# Fitting a minibinder to the mixed surface of RimM

This site asks a binder to cover exposed hydrophobic side chains while satisfying the backbone groups and acidic residues around them. The target was the ribosome maturation factor RimM from Ligilactobacillus salivarius, and the binder was an 84-residue miniprotein. Every structure here was modeled, and every statement about binding is a prediction from those models rather than a measurement.

Target sequence: MNYYEVGKIVNTHGIKGELKIISKTDFPEDRFKPGNILYIRDNGKINSYEIKSHRTHKQFEMITFKGLENINLVENLKGKILEISEEQQENLSDGNYYHHQIIGLDVFSEDNNYIGVIKEIMSPGANDVWVVKRKGSSDLLLPAIKDVIKKIDLEQNKVIIELLDGLD

Starting binder: MSRRERRIRRLRLLALAFVFAIMDEPFPSEEEIEELFREFLALARSKGVKFSEEEIRRIFLQGLERARERYLRHGAPKPVPSHR

Structure prediction before any mutation:
């Protein structure tokens, strides 16, 4: 199973087990949310920890772990890397996706007619553009806005769209 | 639909996608519109569009107006963000 770094514990803070984290993730509010699980590798073994509390302070994320609310229980964690599992990496909060989750999705109309497959994402300005490769036709460009992207179903590897001009 | 009509439709869809991807206000200045058009023209040429600059501008401006009308009715389009 692969794990992915989301931060580094740079120090403890206070006596009640708060840890000072430099984030390595673009989604700290999601990754460090209370109830989420983080992993720390120790001597080749990986241990899991549940986040009890989270706050942002300047450039640091400050967390506590459930059941480790004393400095004596967490001082060994100074310098350790915080990771998430491959499954967590693939699951973002609602409405946020990685490019690798979107590229390769089969594209359908709301009438469930197949249109093509997403081959590329362009980021020209305020919104992304998803490029759909179509069989026997030129590529179709979709602005990545909720007017056009109606449903993303990663489990079925598909996305449902509505075209702005109603053509096709 | 004729081959010319298919090419026009393709350009129209490209213009709509471009304008909806970049427009964050309904009334850009004349200078901003020209900058946006120059970017769109470059995009269109890169996709093999061969229409005259004048015709590409007309279709671009039609797409801009449609996006402006949508913005006035419903506010800024809501993104579906994704990350590398």
């Amino acid at each position: 199973m692969n794990y992915y770094e989301v931060g580094k514990i740079v120090n403890t803070h206070g006596i009640k087990g708060e840890l000072k984290i430099i984030s390595k993730t673009d989604f700290p509010e999601d990754r460090f949310k209370p109830g989420n699980i983080l992993y720390i590798r120790d001597n080749g073994k990986i241990n899991s920890y549940e986040i009890k509390s989270h706050r942002t302070h300047k450039q640091f994320e400050m967390i506590t772990f459930k059941g480790l609310e004393n400095i004596n229980l967490v001082e060994n964690l100074k310098g350790k890397i915080l990771e998430i599992s491959e499954e967590q990496q693939e699951n973002l909060s609602d409405g946020n996706y990685y490019h690798h989750q979107i590229i390769g999705l089969d594209v359908f109309s709301e009438d469930n007619n197949y249109i093509g497959v997403i081959k590329e994402i362009m980021s020209p300005g305020a919104n992304d553009v998803w490029v759909v490769k179509r069989k026997g036709s030129s590529d179709l460009l979709l602005p990545a806005i909720k007017d056009v992207i109606k449903k993303i179903d990663l489990e079925q590897n598909k996305v449902i769209i509505e075209l702005l001009d109603g053509l096709d | 639909m004729s081959r010319r009509e298919r090419r026009i439709r393709r350009l129209r869809l490209l213009a709509l996608a471009f304008v909806f991807a970049i427009m964050d206000e309904p009334f850009p200045s004349e200078e901003e519109i020209e900058e946006l058009f120059r970017e769109f023209l470059a995009l269109a040429r890169s996709k093999g569009v061969k229409f005259s600059e004048e015709e590409i501008r007309r279709i671009f401006l039609q797409g801009l107006e449609r996006a402006r009308e949508r913005y006035l009715r419903h506010g800024a389009p809501k993104p579906v963000p994704s990350h590398r």

The binder's first helix lay across RimM's Leu141, Pro143 and Leu164. Its tail ran through a loop into a short strand that paired with the backbone of RimM's Tyr97 and His99. Each variant was compared with its parent, the best design up to that point.

## The first helix and the tail

Leu16 to Asn, Phe20 to Val and Ala21 to Phe, all in the first helix, left predicted binding about the same, and the parent stayed. Val20 hardly reached RimM's Pro143, Ile145 and Leu164, which the old ring had covered, while Phe21 settled against the target's Pro143 and Ala144. Asn16 hydrogen-bonded to the backbone of RimM's Gly166. The binder shifted, and gains may have offset losses.

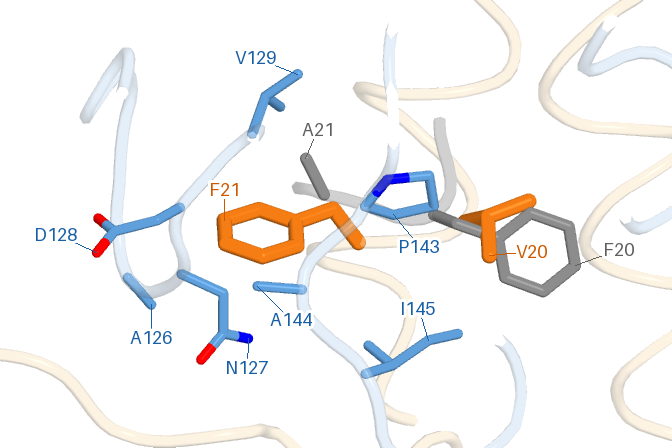
Ala21 to Phe and Phe20 to Val near RimM's Asn127, Pro143 and Ile145, with old side chains gray, new ones orange and target residues blue. Only one of the repeated predictions is pictured each time, with dashes for its possible hydrogen bonds; only those that persist from model to model count as bonds in the text.

Ser82 to Tyr, in the strand, was predicted to be severely damaging. The serine had rested against RimM's Tyr97 and hydrogen-bonded to its His99 and Asp128. The variant could not be placed reliably, so crowding by the rigid ring is only a plausible explanation.

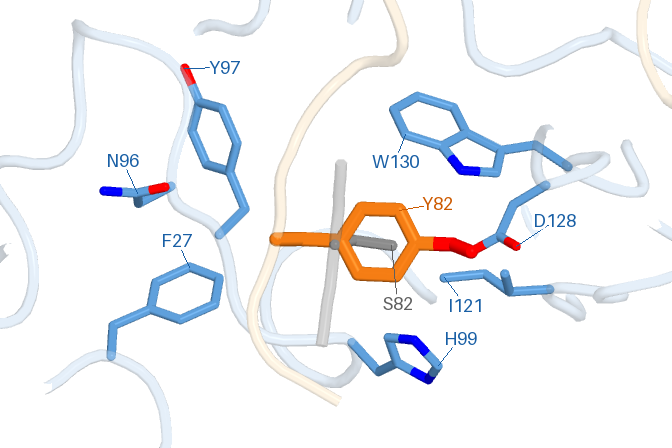
Ser82 to Tyr beside RimM's Tyr97, His99 and Asp128.

With Leu14 to Phe, Val80 to Asn and Ser82 to Trp, predicted binding was also far weaker, and no dependable binding geometry emerged. Leu14 had only grazed the target, but Val80, in the loop, had nestled among RimM's Tyr97, Trp130, Ile145 and Ile149. A polar amide probably suited that pocket poorly, although the large ring at binder position 82 could also explain the loss.

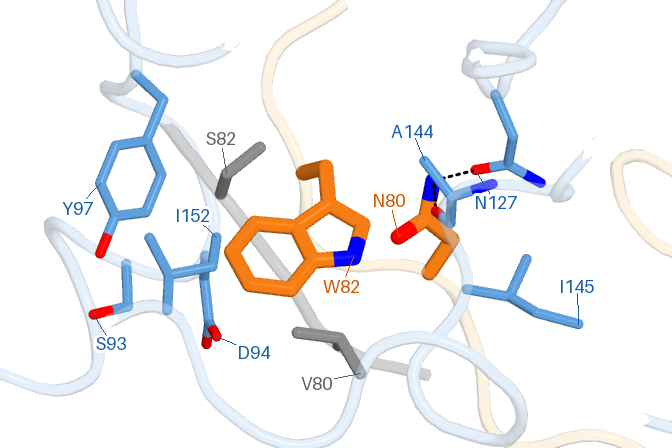
Val80 to Asn and Ser82 to Trp near RimM's Tyr97, Ala144 and Ile145, with the old binder laid onto the new pose.

Ile22 to Tyr, in the first helix, was expected to hurt and was set aside too. Isoleucine had leaned on RimM's Pro124. Tyrosine may have been too large beside that loop, but the model was too uncertain to show its contacts.

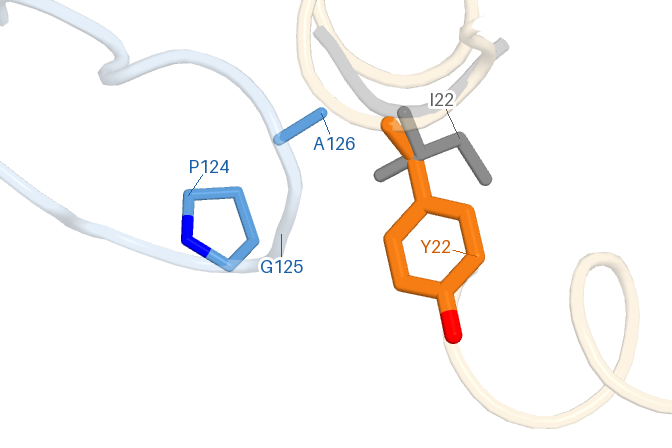
Ile22 to Tyr beside RimM's Pro124, Gly125 and Ala126.

Pro81 to Val made predicted binding slightly stronger, and this variant became the parent. The strand kept its backbone hydrogen bond to RimM's Tyr97, and a packing contact with the target's Gly95 became another. Valine has the backbone NH that proline lacks, which may favor strand pairing, though the added bond did not persist in later models.

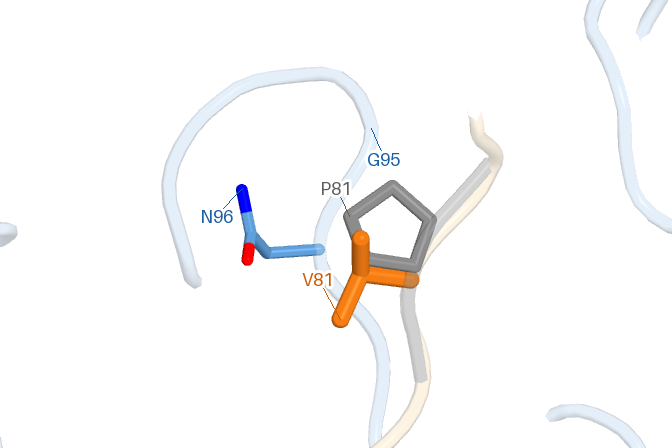
Pro81 to Val next to RimM's Gly95 and Asn96.

Together, Leu13 to Asn, Leu14 to Gln, Phe20 to Tyr and Ile22 to Ala were predicted to be highly advantageous, and all were carried forward. Binder position 13 moved from RimM's Leu163 and Asp165 to its Gly166, Leu167 and Asp168, while Gln14 stayed on the target's Leu141. Tyr20 still covered RimM's Pro143 and also reached its Leu167. Ala22 withdrew from the target's Pro124, which the binder's Phe18 now touched. The helix may have seated better overall, but no single mutation can take the credit.

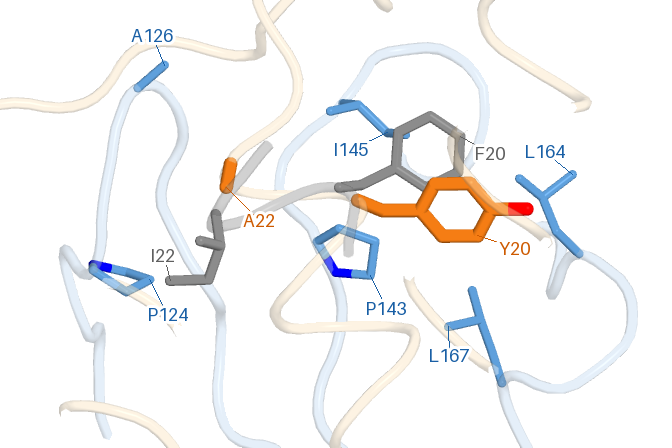
Phe20 to Tyr and Ile22 to Ala with RimM's Pro124, Pro143 and Leu167.

## The tail loop, the strand and the helical face

Asp24 to Ile, Lys78 to Tyr and His83 to Asn were predicted to be tolerated, without displacing the parent. Ile24, in a loop, largely lost touch with RimM's Ala126. Tyr78 kept the backbone bond to the target's Lys146, and Asn83 kept those to its Tyr97 and His99. Such bonds can survive a change of side chain, which may explain the tolerance.

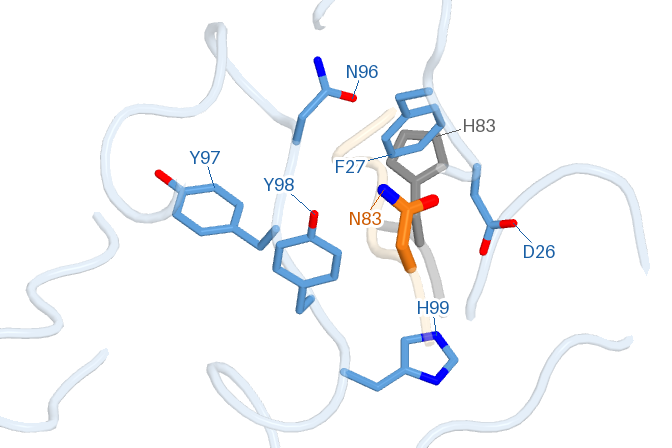
His83 to Asn among RimM's Phe27, Tyr97, Tyr98 and His99.

Asn13 to Ile, Lys78 to His and Val81 to Tyr made predicted binding much weaker. Ile13 retained only RimM's Leu167, His78 stopped packing against the target's Lys146, and Tyr81 reached toward its Lys33. The backbone bonds at both tail positions survived, but the binder's Leu16 and Tyr20 lost contacts with RimM's C-terminal segment, suggesting a loosened helix.

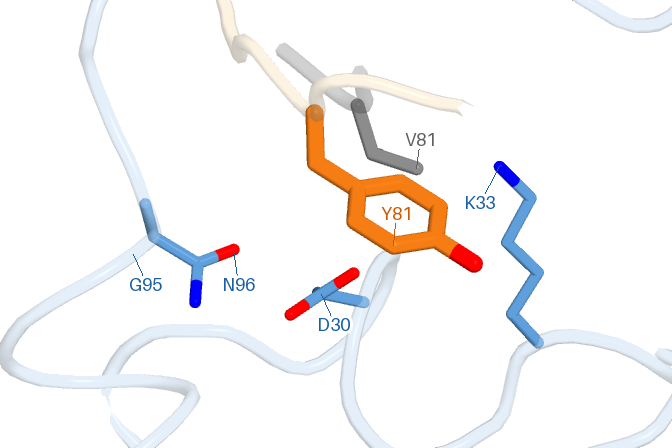
Val81 to Tyr near RimM's Lys33, Gly95 and Asn96.

The combination of Ala17 to Leu, Arg70 to Lys and Val81 to Ser was expected to hurt badly. In the parent, Ala17 sat against RimM's Leu141, Arg70 in the third helix formed a salt bridge with its Asp147, and Val81 paired with its Tyr97. Leucine might have wedged the first helix away, but the variant's placement was unreliable and the cause stayed unresolved.

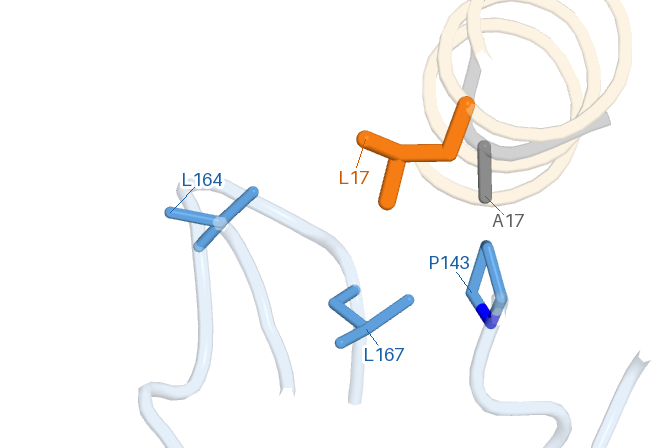
Ala17 to Leu near RimM's Pro143, Leu164 and Leu167, with the old binder laid onto the new pose.

Leu16 to Tyr, Glu39 to Gln and Lys78 to Glu gave stronger predicted binding and a new parent. Tyr16 covered RimM's Gly166 and Leu167 as leucine had, and Gln39, in the second helix, closed in on the target's Pro124. Glu78 replaced a like-charge pairing with a salt bridge to RimM's Lys146. That chemistry looked favorable, but this variant did not separate the three contributions.

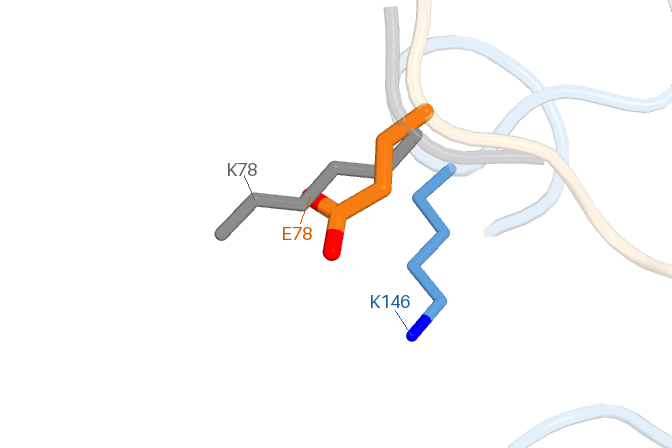
Lys78 to Glu beside RimM's Lys146.

## The first and second helices

Phe18 to Ile was predicted to be damaging. The ring had spanned RimM's Met122 and Pro124, whereas isoleucine touched its Pro124 and Leu141 and let go of the methionine. The binder's Gln14 and Lys47 also lost their polar contacts with the target's Asp139. The shorter, branched side chain probably covered this patch less well.

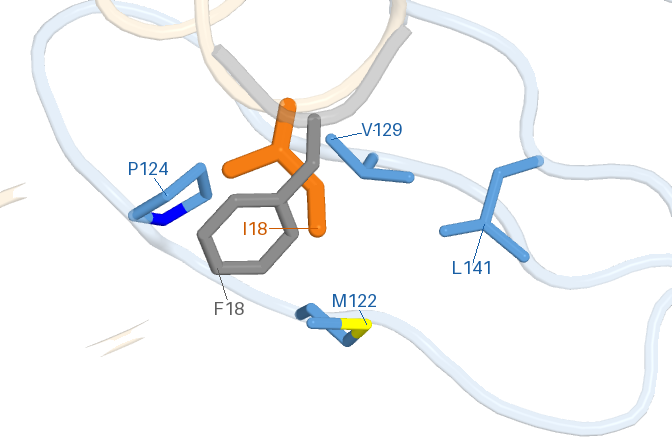
Phe18 to Ile among RimM's Met122, Pro124 and Leu141.

After Asn13 to His, predicted binding was essentially unchanged, so asparagine stayed. Histidine still touched RimM's Leu167 and hydrogen-bonded to the backbone of its Gly166. The binder's Tyr16 switched to the target's Leu164 and Asp165, apparently an even trade.

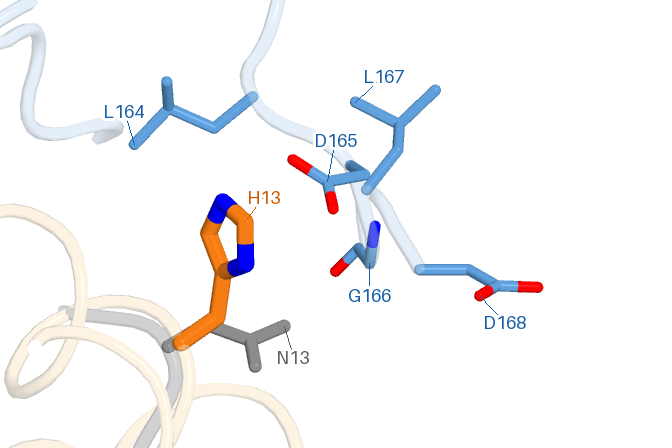
Asn13 to His along RimM's Leu164 through Asp168.

Leu43 to Tyr, in the second helix, was expected to help and joined the parent. Leucine had touched only RimM's Met122. Tyrosine kept that contact, extended to the target's Val131 and Leu141, and hydrogen-bonded to its Asp139. The gain belonged to this mutation alone, probably because a ring tipped with a hydroxyl suits a hydrophobic patch with an acidic rim.

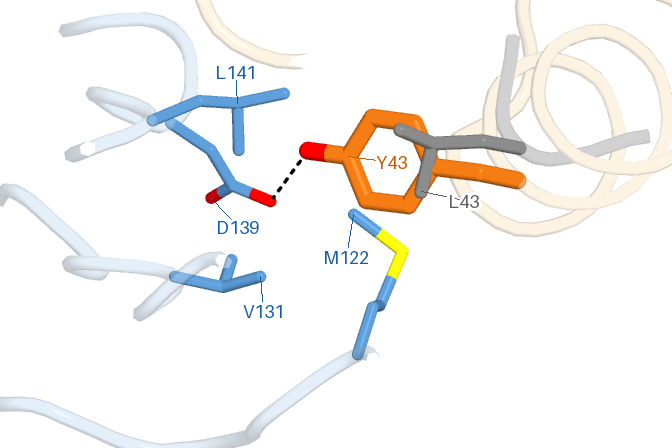
Leu43 to Tyr with RimM's Met122, Val131, Asp139 and Leu141.

## The strand and the polar rim

Gln14 to Lys, Ala22 to Gly and Ser82 to Gln were predicted to be neutral overall and were not kept. Lys14 hydrogen-bonded to RimM's Ser138 instead of its Asp139, and Gly22 preserved a backbone bond to its Ala126. Gln82 exchanged serine's hydrogen bonds for one to the target's Trp130. The binder's Tyr43 lost its hydrogen bond, perhaps canceling any gain.

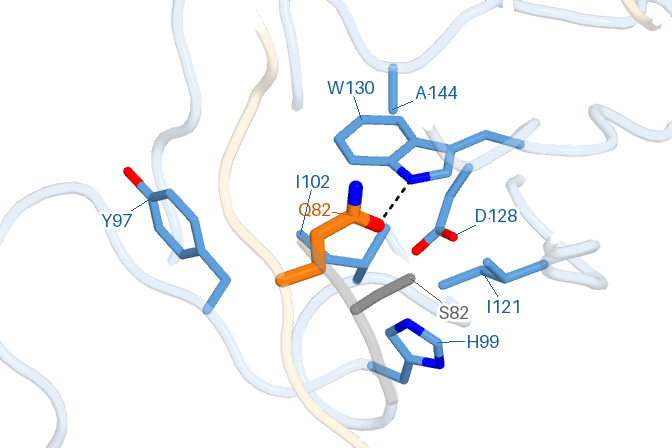
Ser82 to Gln near RimM's His99, Asp128 and Trp130.

Asn13 to Tyr, Arg66 to Asp and Ser82 to Leu likewise left predicted binding level and the parent in place. Tyr13 bonded to the backbone of RimM's Leu164, and binder position 66, already marginal, made no lasting contact. Leu82 lay against the target's Tyr97, His99, Ile102 and Trp130, so hydrophobic packing may have replaced serine's polar bonds.

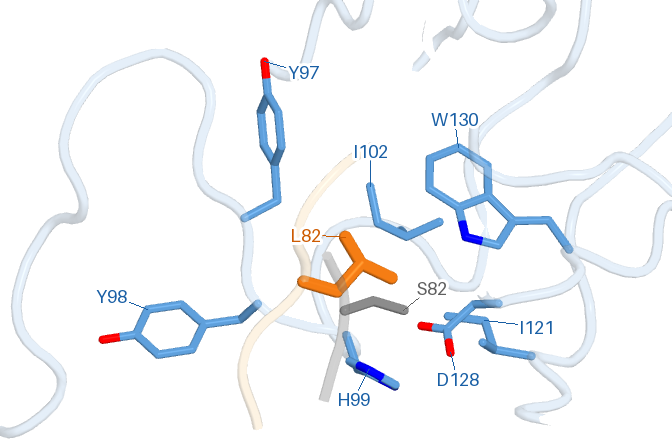
Ser82 to Leu among RimM's Tyr97, His99, Ile102 and Trp130.

Glu78 to Tyr was predicted to be tolerated, with no gain to carry forward. The salt bridge to RimM's Lys146 disappeared, while the packing and backbone bond remained. This suggested that the bridge was dispensable, and it argued against crediting that charge pair for the earlier three-mutation gain.

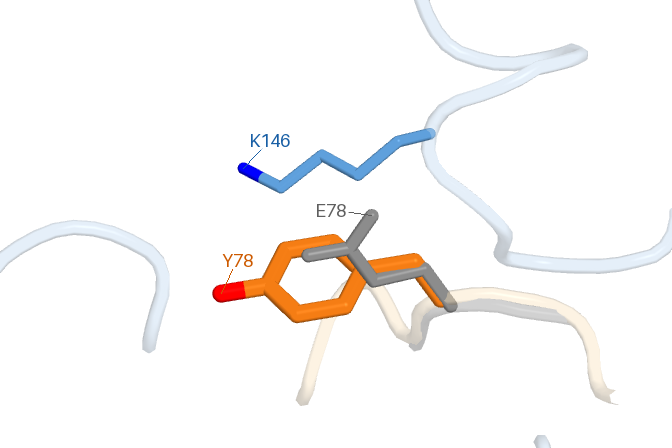
Glu78 to Tyr beside RimM's Lys146.

With Tyr16 to Phe, Arg70 to Glu, Ser82 to Gln and His83 to Arg, predicted binding again matched the parent's. Phe16 kept tyrosine's contacts, but Glu70 lost the salt bridge to RimM's Asp147. The strand gave up its pairing with the target's Tyr97 and His99, as Gln82 moved to RimM's Asn96 and Arg83 formed a salt bridge with its Asp128. The contacts did not clearly explain why so much rearrangement cost so little.

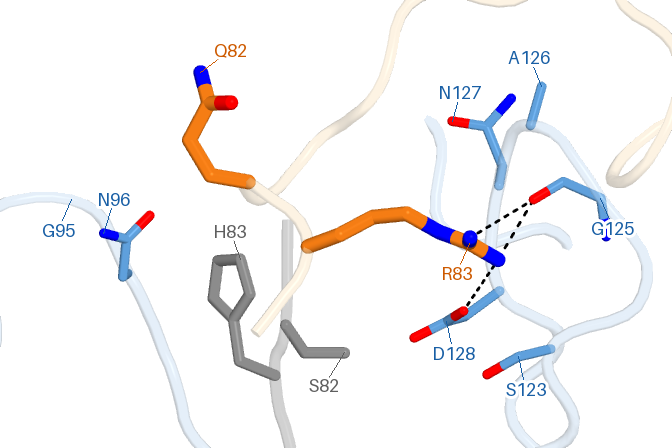
His83 to Arg and Ser82 to Gln near RimM's Asn96, Gly125 and Asp128, with the old binder laid onto the new pose.

## The whole interface

The best design was the variant that introduced Leu43 to Tyr, with predicted binding far stronger than the start's and a confidently modeled interface. It also carried Asn13, Gln14, Tyr16, Tyr20, Ala22, Gln39, Glu78 and Val81.

Final binder: MSRRERRIRRLRNQAYAFVYAAMDEPFPSEEEIEELFRQFLAYARSKGVKFSEEEIRRIFLQGLERARERYLRHGAPEPVVSHR

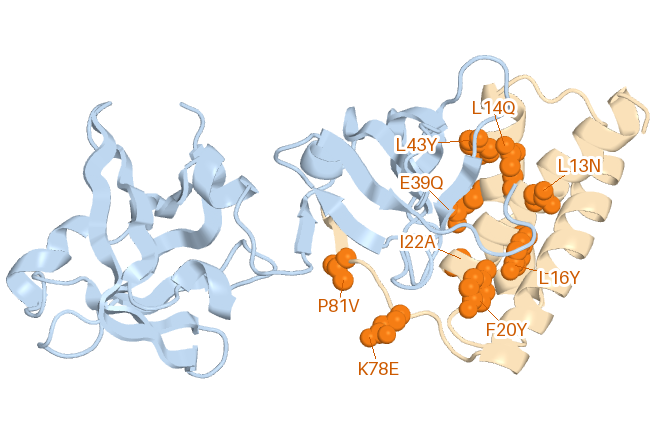
The final complex, with RimM pale blue, the binder pale orange and side chains that differ from the start as orange spheres.

The predictions most clearly favored aromatic side chains over RimM's Met122 patch: Phe at binder position 18, and Tyr at 43, where it could also reach the target's Asp139. On the first helix, the best design kept small residues at 17, 21 and 22 and rings at 16 and 20, though that evidence came mostly from combined mutations. Its tail held Val80 in a hydrophobic pocket and paired with the target's backbone, with Val slightly preferred to Pro at 81.

Binder positions 13, 78 and 83 accepted some variety, and 82 took Ser or, alongside other mutations, Gln or Leu. The predictions disfavored a large aromatic at 82, Tyr at 22 and Ile at 18. Asn at 80, Leu at 17 and Tyr or Ser at 81 also deserve caution, although each appeared only within a combination predicted to be damaging.